# Mutations in a minibinder against a VOC domain-containing protein

The target is a VOC domain-containing protein.

Target sequence: MRVPDSPIPRFHLAVPVDDLAAARHFYGEVLGLARGRSADTWVDWNLRGHQFVTHLVPDRPRAVHNPVDGHHVPVPHFGLILTIPEFHELADRLRAAGTEFVIEPYVRFAGQPGEQWTMFLLDPAGNALEFKAFADDGQVFAG

Starting minibinder: GFTYEDAKELSKEIWRAISDPNISKDELEKMIEYAFEQLEKYGLSSKSLIEYLEYVYDKYVAR

All structures and binding effects here, however plausible, are computed predictions rather than measurements.

1. What happens when the binder's third helix receives Y60K? The mutation is predicted to be harmless, though no improvement, and the starting design remains the running best. Tyr60 hydrogen-bonds to target Asp92 and Arg95. Lysine forms a salt bridge with Asp92 but brings its positive charge close to Arg95, while binder Lys59 loses its own bridge and binder Tyr55 loses some contact. These effects appear to cancel.

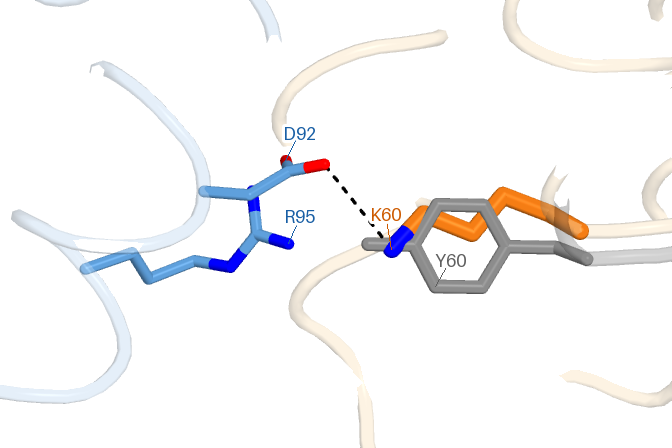
Y60K beside target Asp92 and Arg95, with the old side chain gray, the new one orange and target residues blue. In every panel, a dashed line is a polar contact in that particular model; the text follows the consensus of the predictions, so the two can differ.

2. How does S19A, in the first helix, affect the design? Predicted affinity falls. Binder Ser19 rests against target Arg95, and alanine removes its hydroxyl. A polar group may suit this charged neighbor better, but the candidate cannot be placed reliably enough to tell.

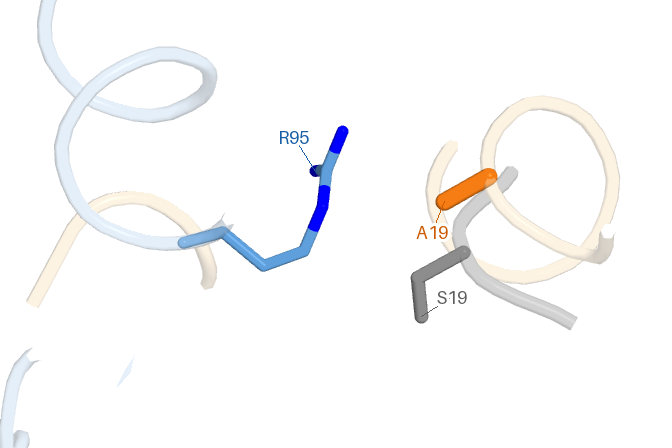
S19A laid onto the earlier pose, near target Arg95.

3. What does W15Y/I18V/L49V do? Predicted affinity decreases sharply, and the binding arrangement becomes uncertain. In the running best, Trp15 lies against target Arg95, Phe101, Glu104 and Pro105, Ile18 against Arg95, and Leu49 against Val107. Every replacement is smaller, so lost surface contact is a reasonable explanation, though no single mutation can be blamed.

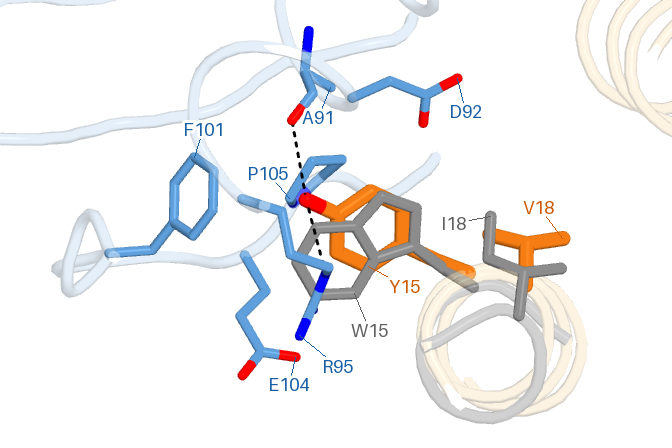
W15Y and I18V with target Arg95, Phe101, Glu104 and Pro105.

4. What follows from K59Y, in the third helix? It is predicted to weaken binding greatly, leaving no dependable model of the complex. Neutral tyrosine cannot reproduce the salt bridge from binder Lys59 to target Asp92. Y60K lost that bridge at little cost but supplied another, so a positive charge somewhere near Asp92 may be what matters.

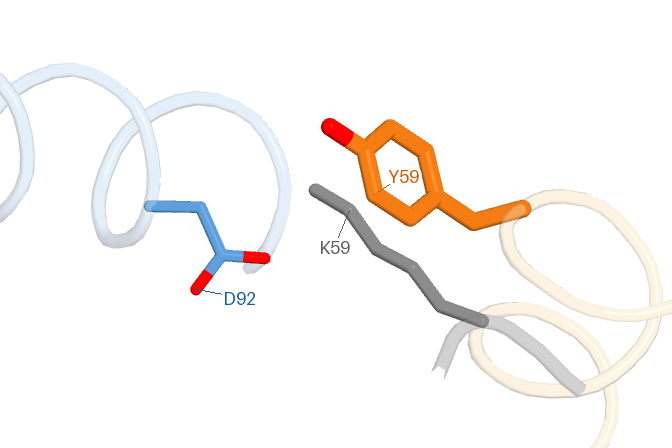
K59Y beside target Asp92.

5. How does the binder respond to E51L? Predicted affinity falls steeply. Glu51, in the third helix, leans on target Ile84, which would seem a natural partner for leucine. The candidate's placement is unreliable, and the original contact does not explain the loss.

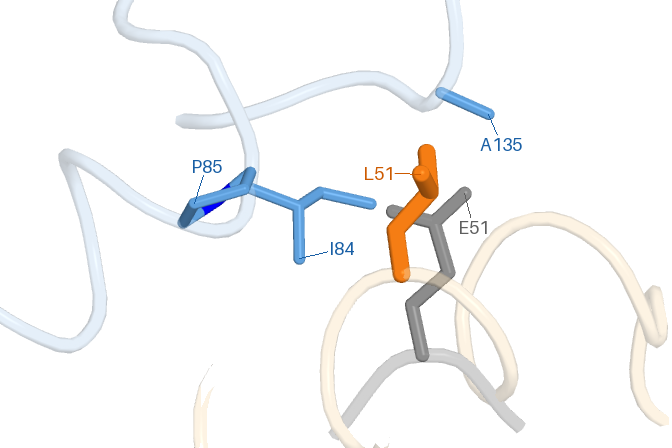
E51L with target Ile84, Pro85 and Ala135.

6. What is the effect of K12N, in the first helix? Predicted affinity is about level, and the running best stays. The long chain of Lys12 lies along target Tyr106, whereas the shorter asparagine only grazes Pro105 and Tyr106. The salt bridge between binder Arg16 and target Glu104 also disappears, suggesting that neither interaction is essential.

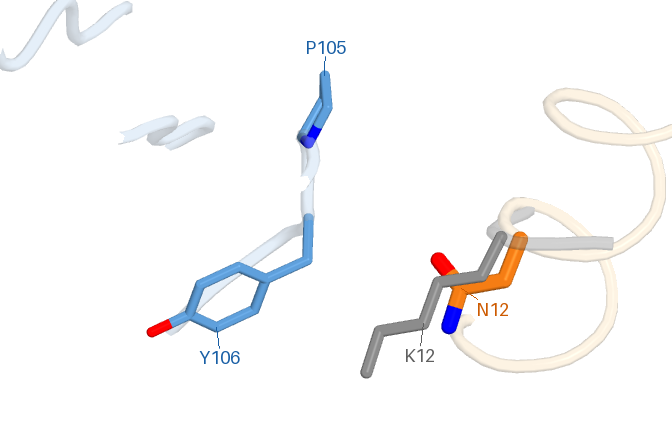
K12N near target Pro105 and Tyr106.

7. How does K47L/L49I/Y52D, all in the third helix, fare? The combination is predicted to be very harmful, and its orientation on the target is unresolved. Originally Lys47 meets target Ala135, Leu49 meets Val107, and Tyr52 sits against His88 and Trp117. Putting a small, charged aspartate beside those rings is a plausible cause, but the other mutations may contribute.

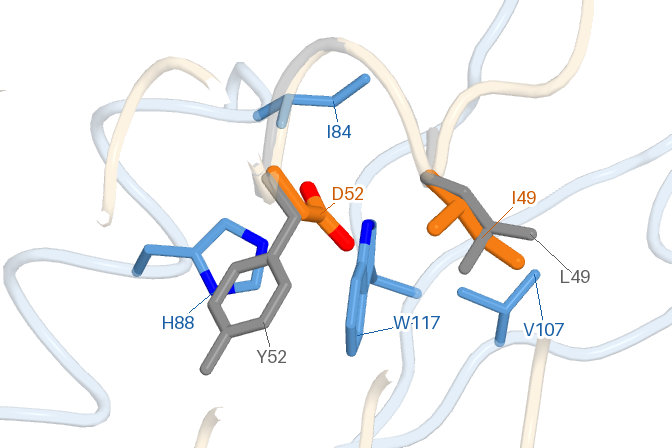
Y52D and L49I laid onto the earlier pose, with target Ile84, His88, Val107 and Trp117.

8. What comes of I18W/S48Y/K59R? Predicted affinity drops heavily, with no trustworthy arrangement to inspect. Binder Ser48, early in the third helix, hydrogen-bonds through its backbone to target Glu115 and Trp117, a close approach that tyrosine could obstruct. Tryptophan also adds bulk at position 18, by target Arg95, while arginine keeps the charge facing Asp92. Their separate effects are unknown.

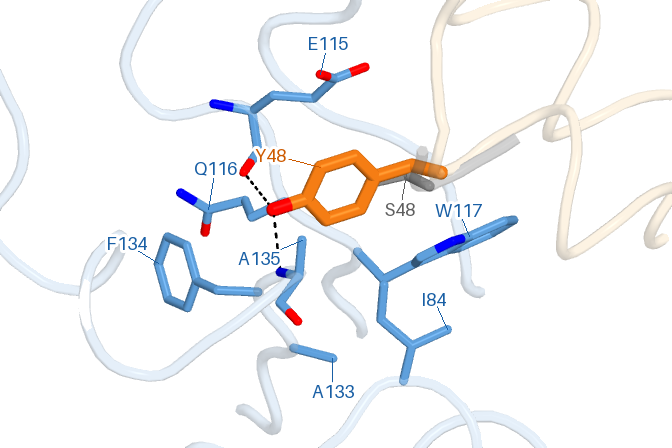
S48Y among target Ile84, Glu115, Trp117 and Ala135.

9. What does Y4S do near the beginning of the first helix? Predicted affinity rises, and this candidate becomes the running best. Tyr4 rests on the target loop at Ala110 and Gly111, whereas serine hydrogen-bonds to the backbone of Ala110. A small polar side chain seems to suit this loop better than a broad ring.

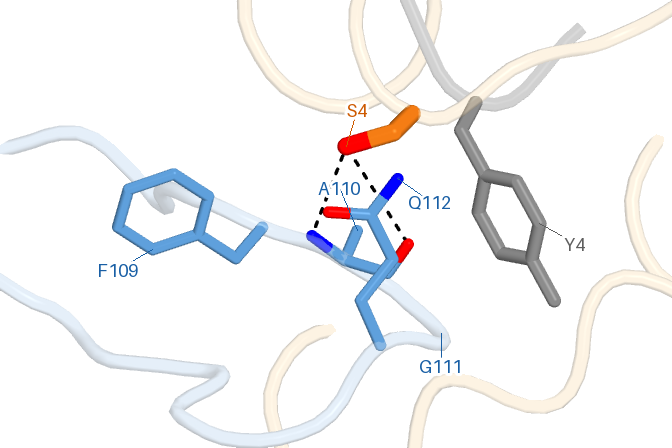
Y4S beside target Phe109, Ala110, Gly111 and Gln112.

10. With Y4S carried forward, what does S11T/L44A/L49F change? It is predicted to weaken binding. Binder Ser11 hydrogen-bonds to the backbone of target Val107 and touches Trp117, and Leu44, in a binder loop, covers target Ala110. Neither replacement keeps a steady contact, and binder Ser4 loses its hydrogen bond too. Phe49 reaches target Val107 and Ala110, and binder Glu51 and Tyr55 gain contacts, but apparently these do not make up the loss.

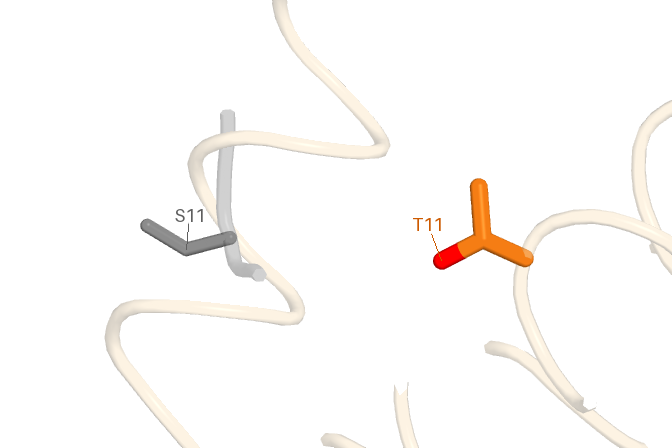
S11T with the old binder laid onto the new pose, and no target residue close enough to draw.

11. What happens with Y55W, in the third helix? Predicted affinity decreases greatly. Binder Tyr55 lies against target His88 and Asp92 and hydrogen-bonds to the latter. Tryptophan is larger and lacks the hydroxyl, which may be hard to accommodate in this particular design, though the modelled complex is too uncertain to show it.

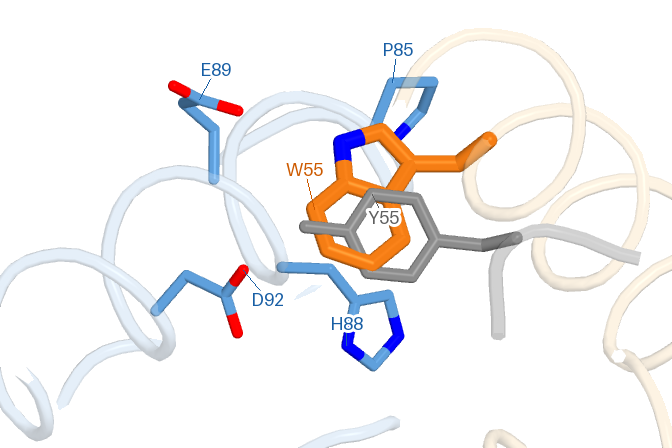
Y55W with target Pro85, His88, Glu89 and Asp92.

12. How does S48F/Y52W/Y55I compare with the running best? It is predicted to be far more weakly bound, with no settled position on the target. Phenylalanine could crowd the close approach to target Glu115 and Trp117, tryptophan enlarges the ring facing His88 and Trp117, and isoleucine cannot hydrogen-bond to Asp92. Any of these could be responsible.

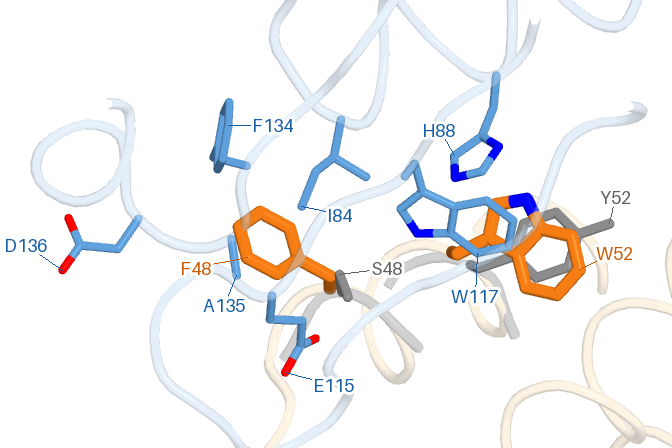
S48F and Y52W laid onto the earlier pose, with target Ile84, His88, Glu115 and Trp117.

13. What results from S4I/K8Y/Y52N? Predicted affinity falls a long way, and the new contacts cannot be read reliably. Isoleucine removes the hydroxyl of binder Ser4, the partner of target Ala110. Tyrosine replaces the flexible Lys8 beside target Tyr106, and asparagine removes the ring facing His88 and Trp117. The loss belongs to the set as a whole.

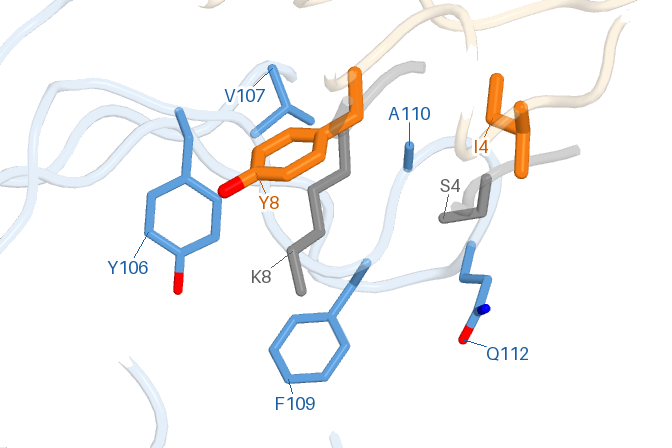
K8Y and S4I near target Tyr106, Val107, Phe109 and Ala110.

14. What does K47R/Y55E/K59R bring? A large decrease in predicted affinity, along with an ill-defined complex. The arginines preserve charge at binder position 47, which skims target Glu115 and Ala135, and position 59, which pairs with Asp92. Glutamate, however, replaces a ring with a negative charge near target Glu89 and Asp92. Repulsion is a likely contributor, although it is not tested alone.

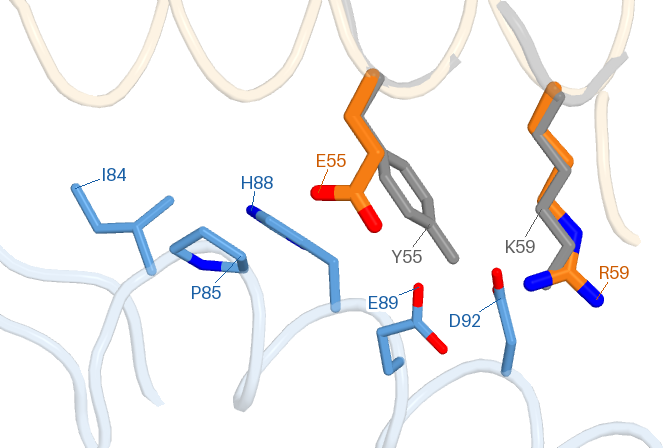
Y55E and K59R laid onto the earlier pose, with target His88, Glu89 and Asp92.

15. What is the effect of S45N, in the loop before the third helix? Predicted affinity increases markedly, and the mutation joins Y4S in the running best. Asparagine, like serine, only brushes target Gly111 and Glu115. Elsewhere, the backbone of binder Ile18 gains a hydrogen bond to target Arg95. Binder Ser48 picks up contact with target Ile84 and bonds to Trp117 through its side chain instead of its backbone, while resting less on Glu115. The benefit may be indirect, through loop shape, since the local contacts do not explain it.

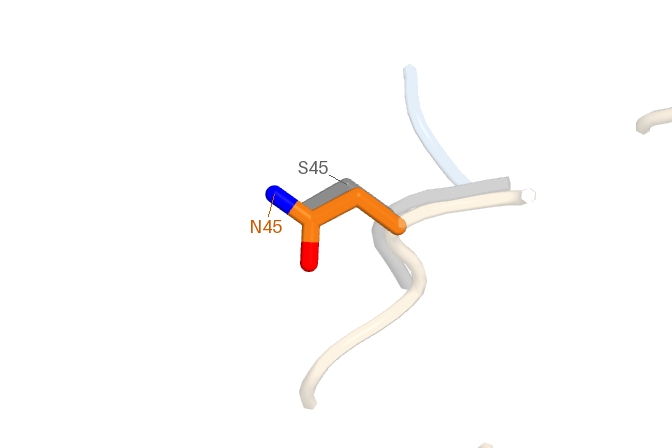
S45N, with no target residue close enough to draw.

16. What does S48G do to this design? It is predicted to be harmless but no better, so it is not kept. Glycine gives up serine's side-chain hydrogen bonds and its contact with target Ile84 and Ala135, yet its backbone bonds to both Glu115 and Trp117. Binder Tyr55 gains a bond to the target's His88 backbone, while Ile18 and Leu49 lose contacts. Position 48 seems to work largely through its backbone.

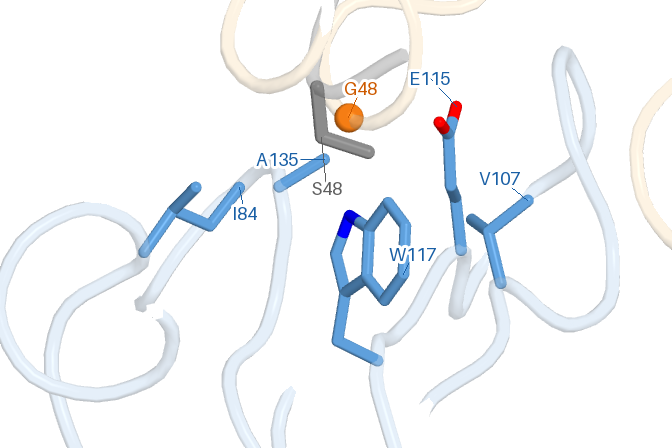
S48G among target Ile84, Glu115, Trp117 and Ala135.

17. How does I18T/S48G/Y55W fare? The combination is predicted to strengthen binding and becomes the running best. Threonine's side chain hydrogen-bonds to target Arg95, as do binder Ser19 and the backbone of Trp15, although binder Tyr60 lets go of it. Gly48 bonds through its backbone to target Glu115 and Trp117. Trp55 gives up tyrosine's bond to target Asp92 and spreads across Pro85, His88 and Glu89. Y55W alone was predicted to be very harmful before S45N, so its effect appears to depend on its surroundings, and no one mutation can take the credit.

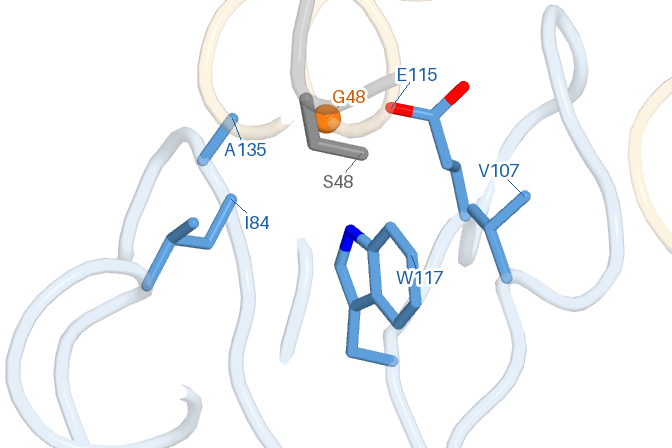
S48G with target Ile84, Val107, Glu115, Trp117 and Ala135.

The best design overall carries Y4S/I18T/S45N/S48G/Y55W. It has a confidently modelled interface and is predicted to bind far better than the start.

Final sequence: GFTSEDAKELSKEIWRATSDPNISKDELEKMIEYAFEQLEKYGLNSKGLIEYLEWVYDKYVAR

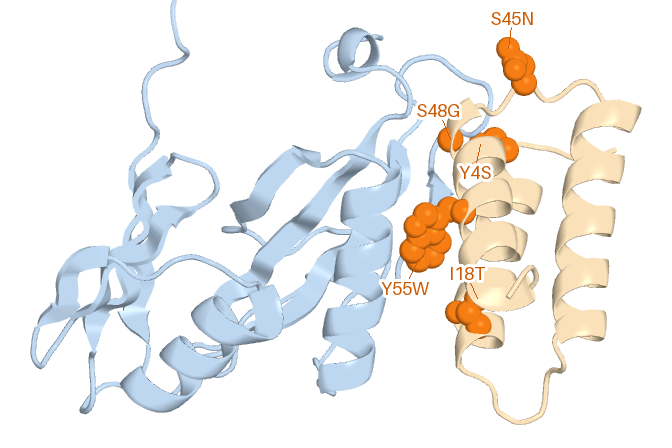
The final complex, with the target pale blue, the binder pale orange and side chains that differ from the start as orange spheres.

Along the binder's first helix, the predictions favor small polar residues at positions 4 and 11, bonding to the target backbone at Ala110 and Val107. They favor keeping Trp15 against target Arg95, Phe101, Glu104 and Pro105, with hydroxyls at 18 and 19 beside Arg95. Position 12 appears more tolerant.

In the binder's loop and third helix, the preferred design has Leu44, Asn45, and a tiny residue at 48 that lets the backbone reach target Glu115 and Trp117. It retains Glu51 by target Ile84, Tyr52 against His88 and Trp117, and Lys59 paired with Glu89 and Asp92. Position 55 carries an aromatic ring, with tryptophan favored only in company with the other changes.

The predictions argue against alanine at 19, leucine at 51 and tyrosine at 59. Bulk at 48, a smaller ring at 15, loss of the ring at 52 and negative charge at 55 also look best avoided, though that evidence comes only from combined mutations.